# Side-chain edits to a nanobody modelled against a BsuBI/PstI endonuclease domain

The starting design was a 121-residue nanobody (VHH) set against a bacterial BsuBI/PstI restriction endonuclease domain-containing protein. Every structure and binding effect described here was computed, not measured.

Target sequence: MPDIVIYDSYKEWLFLIEVVTSHGPVSPKRVIELEDFTKECKAGKVYVTAFPDKTEFKKHVADIAWETEVWIAENPDHMIHFNGDRFIGPRN

Starting nanobody: QVQLVESGGGLVQAGGSLRLSCAASGYTFGLIAMGWFRQAPGKEREGVAAMVDPPGRTLYADSVKGRFTISRDKGKNTVYLQMDSLKPEDTATYYCAAGKYYLDKLIPSQWGQGTQVTVSS

Structure prediction before any mutation:
């Protein structure tokens, strides 16, 4: 069960945010669970692991699934995108 | 072990304004979704406003849209409720809350002690 579920109807995106203190990070196993949880939803999915600080992020970095997002409370204005095999292009 | 402490309540004339503050202290990580509820005597506690950041989404009860504004200090875990054009019907105890957020609904797991707002005619 995700901690935060947000639907953006304009973008048609579904955000699922896991706070690491209540669960582990969004790992490859967790992605399978989240895909099943959201299987009836046609929206684009954004999976996020939230960490309190970089120390906690470092502990879990190897467990985070590709193509998911990381948010660190110490740097609240930024997200870290774990881009798997896909190049997404230059910044705009 | 999070403590939520409200302040800013009081007595105000109809048409006036108040600004409520909710300061979070203790272990505050995971307070991504926060909001305000209110309860008038003899009524059920009802949601007033909520926000979740990221991504910065806000929502309001229909009865307060255009009059109340929820906001949050970046990095300080303080949430505000600016209440303008107050009506006697807004008289209630106002509670700060934090918890889970599902599809535009704040599901509180932490509550403040409440602050009284009284709007006189």

Numbering runs sequentially along each chain rather than by an antibody scheme. The nanobody's CDR3 lay along a target strand, with Y101 and L103 making backbone hydrogen bonds to target V5 and K100 forming a salt bridge with target D3. CDR2 covered target I4, I6 and W71, while F29 of CDR1 rested on a patch around target V19, A50, F51 and P52. Framework K74 formed a salt bridge with target D77.

Each candidate carried edits to the nanobody and was compared with the incumbent, the best design up to that point.

## 1. Candidate L103→Q

L103 in CDR3 packed against target V5 and hydrogen-bonded to its backbone. With glutamine there, the design was less likely to bind, by the model, and was set aside. No reliable pose emerged. Glutamine can make the same backbone bond, so the cost probably came from putting a polar amide against valine.

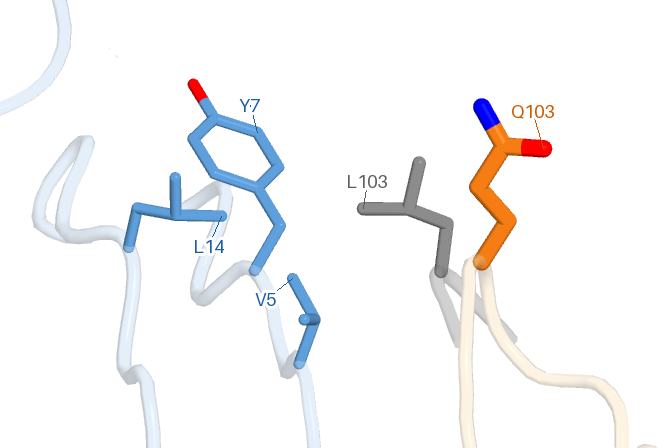
L103→Q near target V5, Y7 and L14, with the old side chain gray, the new one orange and target residues blue. Here and below, any dashes link polar atoms that lie close in one sampled model; the discussion ignores those that don't recur across predictions.

## 2. Candidate F102 in place of Y102

The edit Y102→F altered a CDR3 residue that packed on target V5 and hydrogen-bonded to the backbone of target P2. The model rated this candidate more likely to bind, and it became the incumbent. F102 packed on target M1, V5 and F37. Nanobody K100 gained a hydrogen bond to the M1 backbone, while F29 lost target T21. Removing the hydroxyl plausibly let the ring settle among nonpolar neighbours.

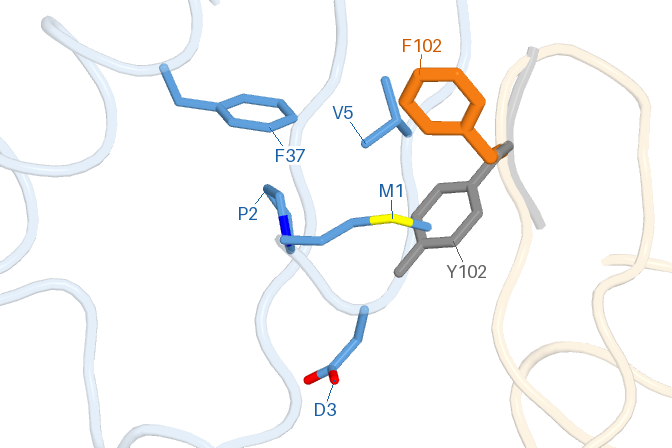
Y102→F with target M1, P2, D3, V5 and F37.

## 3. Candidate P54→E, R57→F, Y101→D and F102→Y

In CDR2, P54 touched target W71 and R57 hydrogen-bonded to the backbone of target Y7. In CDR3, Y101 paired with the backbone of target D3 and V5 and covered I4 and I6, while F102 touched target M1, V5 and F37. Predicted binding became far less likely, and the incumbent stayed. The model could not place the nanobody with confidence. New carboxylates on a largely nonpolar surface may have contributed, but no single edit can be blamed.

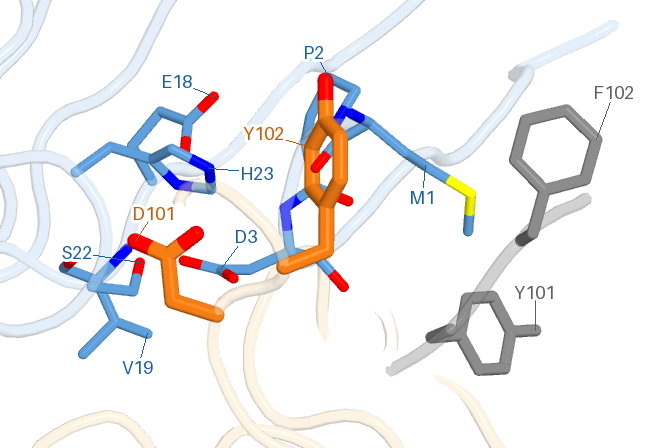
F102→Y and Y101→D, laid onto the earlier design's pose, near target M1, P2, D3, E18 and V19.

## 4. Candidate Y27→R, F29→L, P54→S and I107→F

In CDR1, Y27 touched target T21, and F29 covered target V19, A50, F51 and P52. Nanobody P54 rested on target W71, and I107 in CDR3 grazed target M1. This combination was much less likely to bind, by the model, and was dropped. Its placement was uncertain. Smaller side chains at 29 and 54 may have thinned the hydrophobic contact, though the edits cannot be separated.

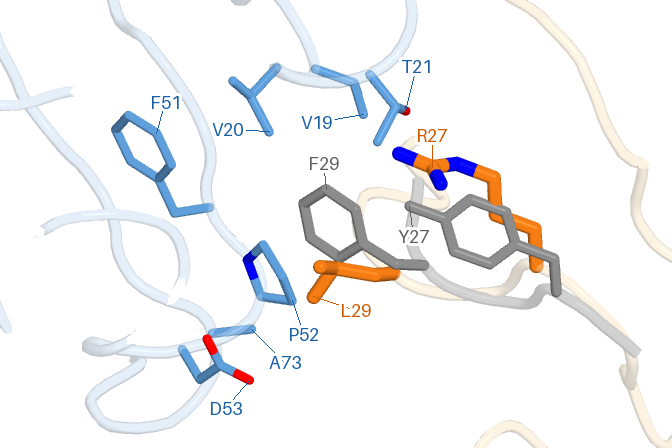
F29→L and Y27→R, laid onto the earlier design's pose, near target V19, T21, F51, P52 and A73.

## 5. Candidate P54→I

P54 in CDR2 packed only on target W71. Isoleucine raised the modelled likelihood of binding and was carried forward. It reached target I17 and M79 as well as W71, and neighbouring nanobody P55 picked up target F15. The branched side chain appeared to fill a hydrophobic patch that proline had left partly uncovered.

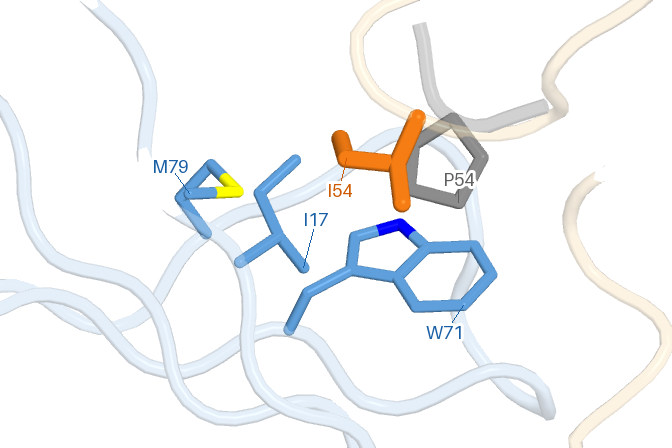
P54→I with target I17, W71 and M79.

## 6. Candidate I54→F

The incumbent's I54 lay against target I17, W71 and M79. Phenylalanine left the design about as likely to bind, by the model, so isoleucine stayed. The ring added target V48, but nanobody V52 lost target I6, P55 lost target F15, and the K74 salt bridge disappeared. The extra reach seemed to be offset by losses elsewhere.

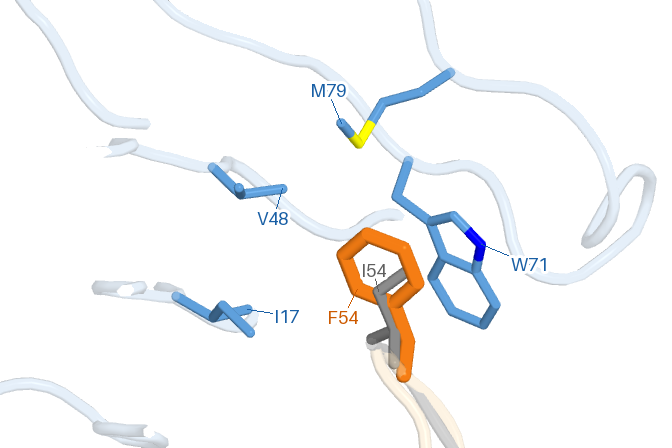
I54→F with target I17, V48, W71 and M79.

## 7. Candidate F102→E

F102 in CDR3 packed on target M1 and V5. The model judged the glutamate version far less likely to bind, and F102 was retained. No dependable pose was found. The edit probably failed because it replaced a ring with a negative charge beside nonpolar residues, close to acidic target D3.

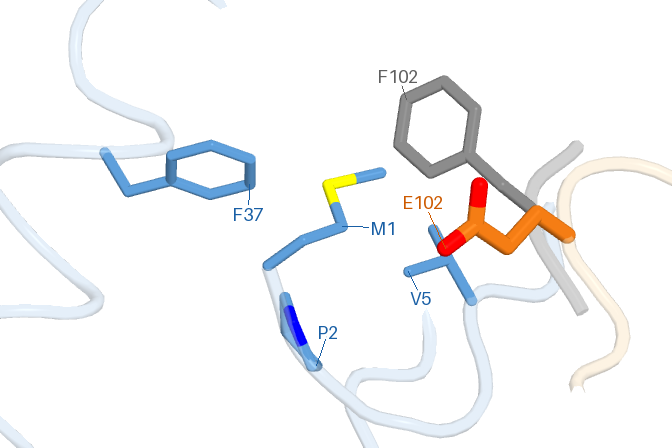
F102→E with target M1, P2, V5 and F37.

## 8. Candidate G30→K

G30 in CDR1 only brushed target V19. Lysine made no appreciable difference to the predicted chance of binding and was not adopted. It formed no persistent target contact, and the K74 salt bridge was lost. Its charged side chain apparently found no partner.

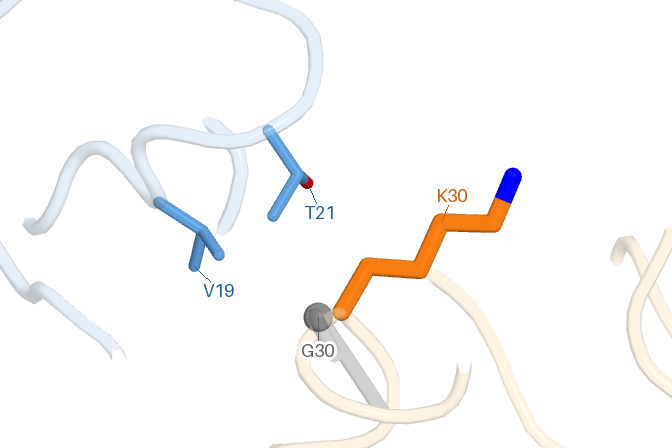
G30→K with target V19 and T21.

## 9. Candidate V52→L

V52 in CDR2 sat on target I4 and I6. By the model, leucine made binding less likely, so valine remained. L52 touched the same residues, but nanobody P55 lost target F15, and R57 lost both its packing on target I6 and its hydrogen bond to Y7. The longer side chain may have propped the rest of the loop away from the target.

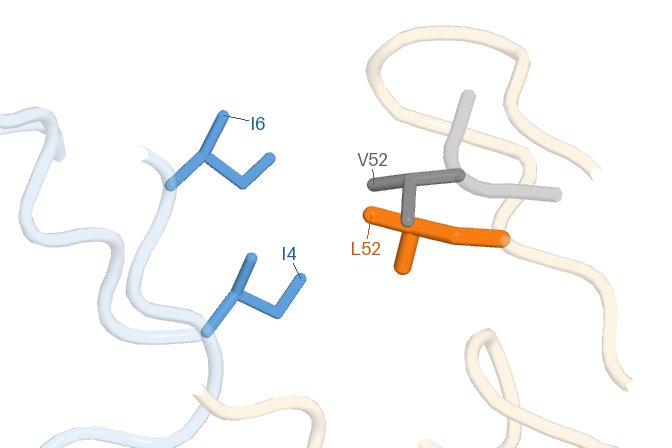
V52→L with target I4 and I6.

## 10. Candidate R57→M

R57 in CDR2 packed on target I6 and hydrogen-bonded to the backbone of target Y7. The methionine candidate was predicted less likely to bind and was discarded. M57 kept the packing without the hydrogen bond, and nanobody P55 lost target F15 while K74 lost its salt bridge. Arginine's polar tip probably helped hold this edge of the loop.

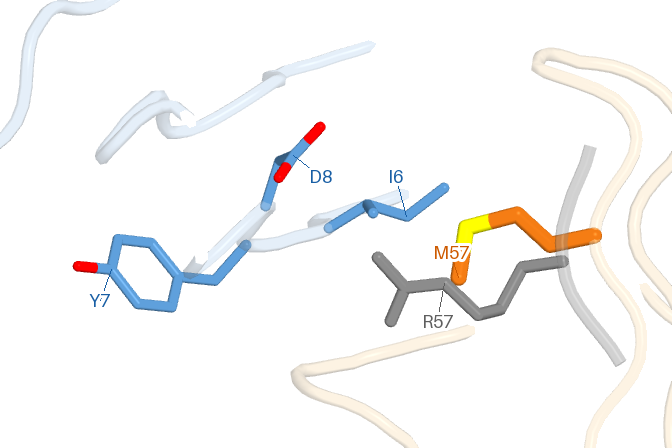
R57→M with target I6, Y7 and D8.

## 11. Candidate I32→W

I32 in CDR1 touched target I4, V19 and W71. Tryptophan made the design more likely to bind, by the model, and joined the incumbent. W32 packed on target D3, V19 and S22, and the loop's contacts were redistributed: nanobody L31 gained target V19, A50 and F51, while F29 gave up V19, F51 and P52. The benefit may have come from the broad indole, the reseated loop or both.

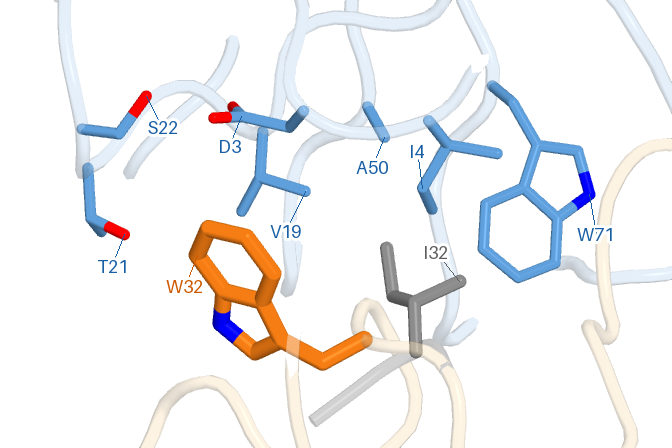
I32→W with target D3, I4, V19, S22 and W71.

## 12. Candidate I107→F

I107 in CDR3 made only glancing contact with target M1. The modelled chance of binding fell with phenylalanine, and the edit was not kept. F107 had no lasting target contact, although nanobody L31 gained target A73 and F102 gained target F37. These contacts did not explain the decline.

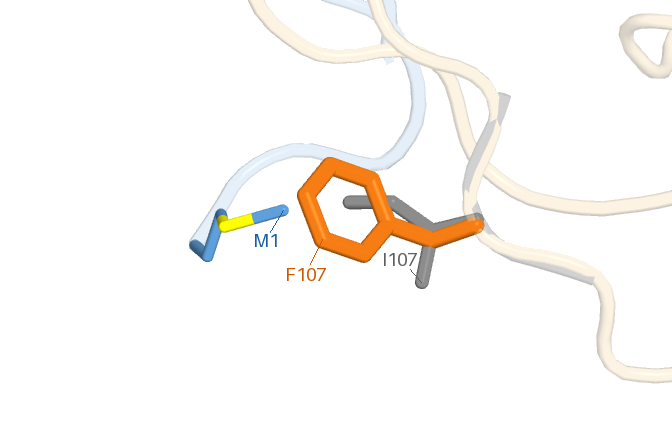
I107→F with target M1.

## 13. Candidate R57→L

R57 still lay on target I6 and bonded to the target Y7 backbone. With leucine, the nanobody was far less likely to bind, according to the model, and arginine stayed. L57 touched I6 but made no hydrogen bond, and the pose shifted. Nanobody L31 lost target A50, F51 and P52, while F29 returned to target V19, F51 and P52. Loosening CDR2 may thus have unsettled CDR1 as well.

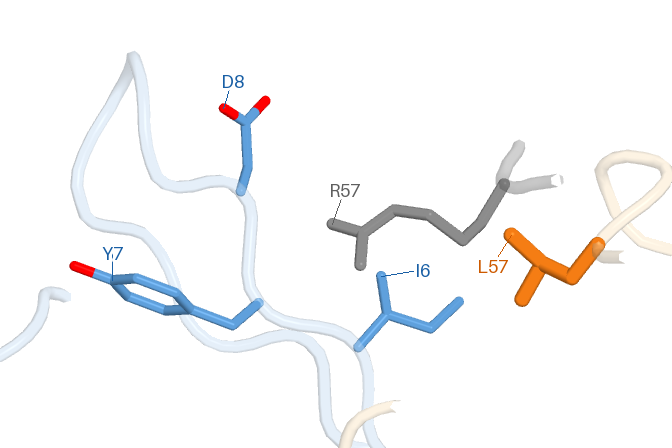
R57→L with target I6, Y7 and D8.

## 14. Candidate G30→P, L31→G, P55→F and R57→N

In CDR1, G30 grazed target W71, and L31 covered target V19, A50, F51, P52 and W71. In CDR2, P55 touched target I6 and F15, and R57 held target I6 and Y7. Together the edits made binding less likely, by the model, and none was carried forward. P30 packed on target P52, W71 and A73, and F55 added target M79. However, G31 scarcely touched the target, and N57 lacked the Y7 hydrogen bond. Those losses may have outweighed the gains, though their shares were unknown.

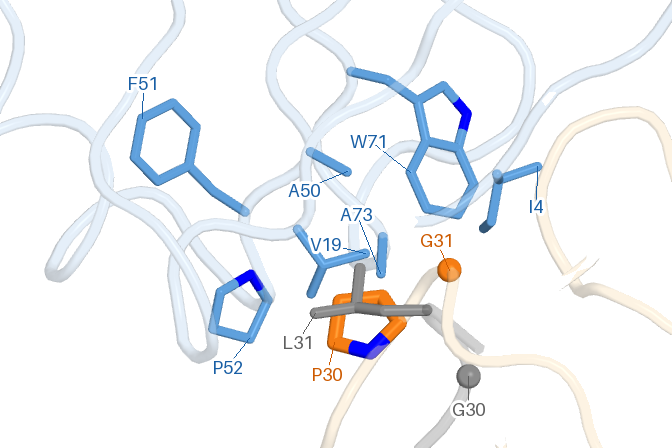
L31→G and G30→P with target V19, A50, F51, P52, W71 and A73.

## 15. Candidate F29→M, P55→F, K100→R and Y101→L

F29 no longer had a stable target contact, and P55 touched target I6 and F15. In CDR3, K100 formed the salt bridge with target D3, while Y101 paired with the backbone of target D3 and V5 and covered I4 and I6. The model found this set more likely to bind, making it the incumbent.

R100 and L101 preserved their predecessors' contacts, and M29 stayed clear of the target. F55 added target M79, and nanobody I54 gained target I17. Meanwhile, nanobody V52 lost target I4 and I6, and R57 lost its hydrogen bond, which was evidently dispensable in this setting. Fuller hydrophobic coverage by CDR2 was a plausible reason, but no edit was tested alone.

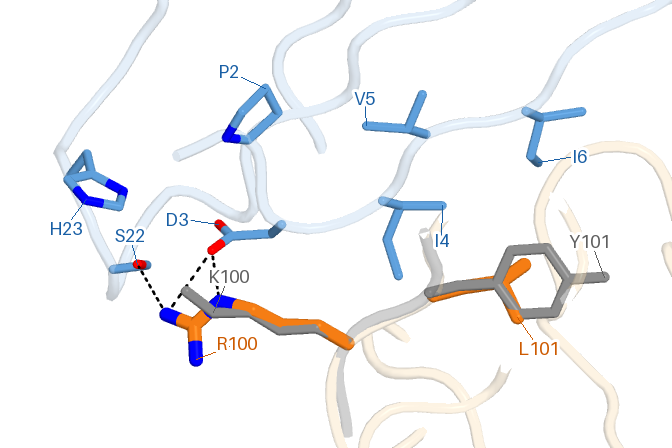
Y101→L and K100→R with target D3, I4, V5 and I6.

## 16. Candidate L31→F

L31 in CDR1 packed on target V19, A50, F51 and P52. Phenylalanine lowered the predicted likelihood of binding, so leucine was kept. F31 also reached target W71 and A73, but nanobody W32 lost target V19, nanobody D53 lost W71, and the R100 salt bridge broke. The larger ring probably crowded its neighbours.

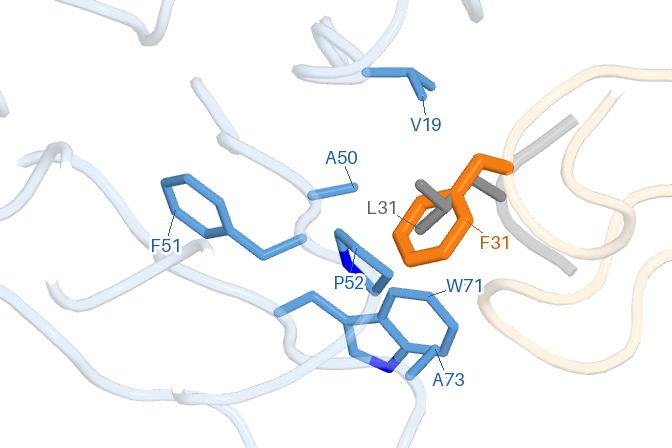
L31→F with target V19, A50, F51, P52, W71 and A73.

## 17. Candidate D53→N

Nanobody D53 in CDR2 leaned on target W71. The asparagine candidate was about equally likely to bind, by the model, and the incumbent stood. N53 kept that contact, suggesting that the charge mattered little. Nanobody Y27 gained packing and a hydrogen bond with the target's own D53, and T28 met target T21, without evident benefit.

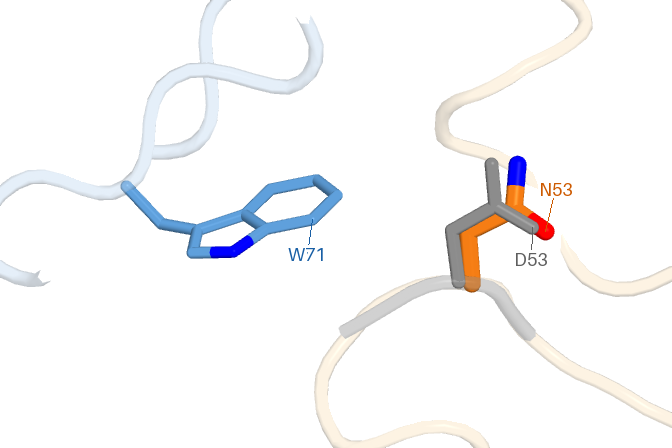
D53→N with target W71.

## The best design

Candidate 15 was the best overall. It carried F29→M, I32→W, P54→I, P55→F, K100→R, Y101→L and Y102→F. The model gave it a confident interface and rated it far more likely to bind than the starting design.

Final nanobody: QVQLVESGGGLVQAGGSLRLSCAASGYTMGLWAMGWFRQAPGKEREGVAAMVDIFGRTLYADSVKGRFTISRDKGKNTVYLQMDSLKPEDTATYYCAAGRLFLDKLIPSQWGQGTQVTVSS

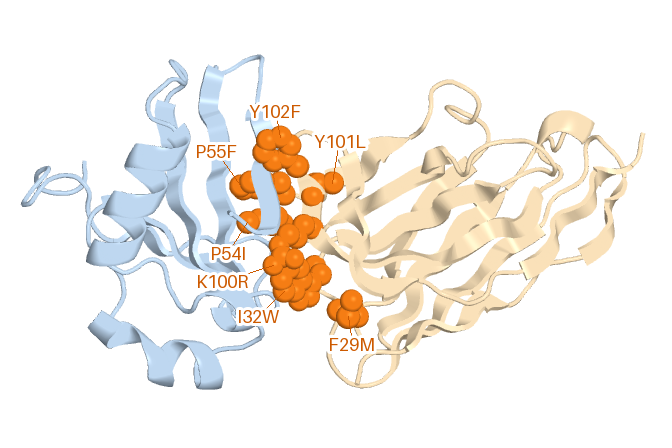
The whole final complex, with the target pale blue, the nanobody pale orange and side chains that differ from the start as orange spheres.

## What the target wants from a binder

The predictions favored a CDR3 that paired its backbone with target D3 and V5 through positions 101 and 103. Its side chains were a cation at 100 facing target D3, a nonpolar residue at 101 over target I4 and I6, and phenylalanine at 102 and leucine at 103 against target V5.

In CDR2, they favored isoleucine or phenylalanine at 54 against target I17 and W71. Phenylalanine at 55 covered target I6, F15 and M79, although its own contribution was never isolated. In CDR1, the preferred pair was leucine at 31 on target V19, A50, F51 and P52, and tryptophan at 32 across target D3, V19 and S22.

The model disfavored glutamate at 102, glutamine at 103, extra bulk at 31, 52 or 107, and methionine or leucine in place of R57. Added contact alone did not improve predicted binding, and enlarging a well-seated side chain often cost its neighbours their hold on the target.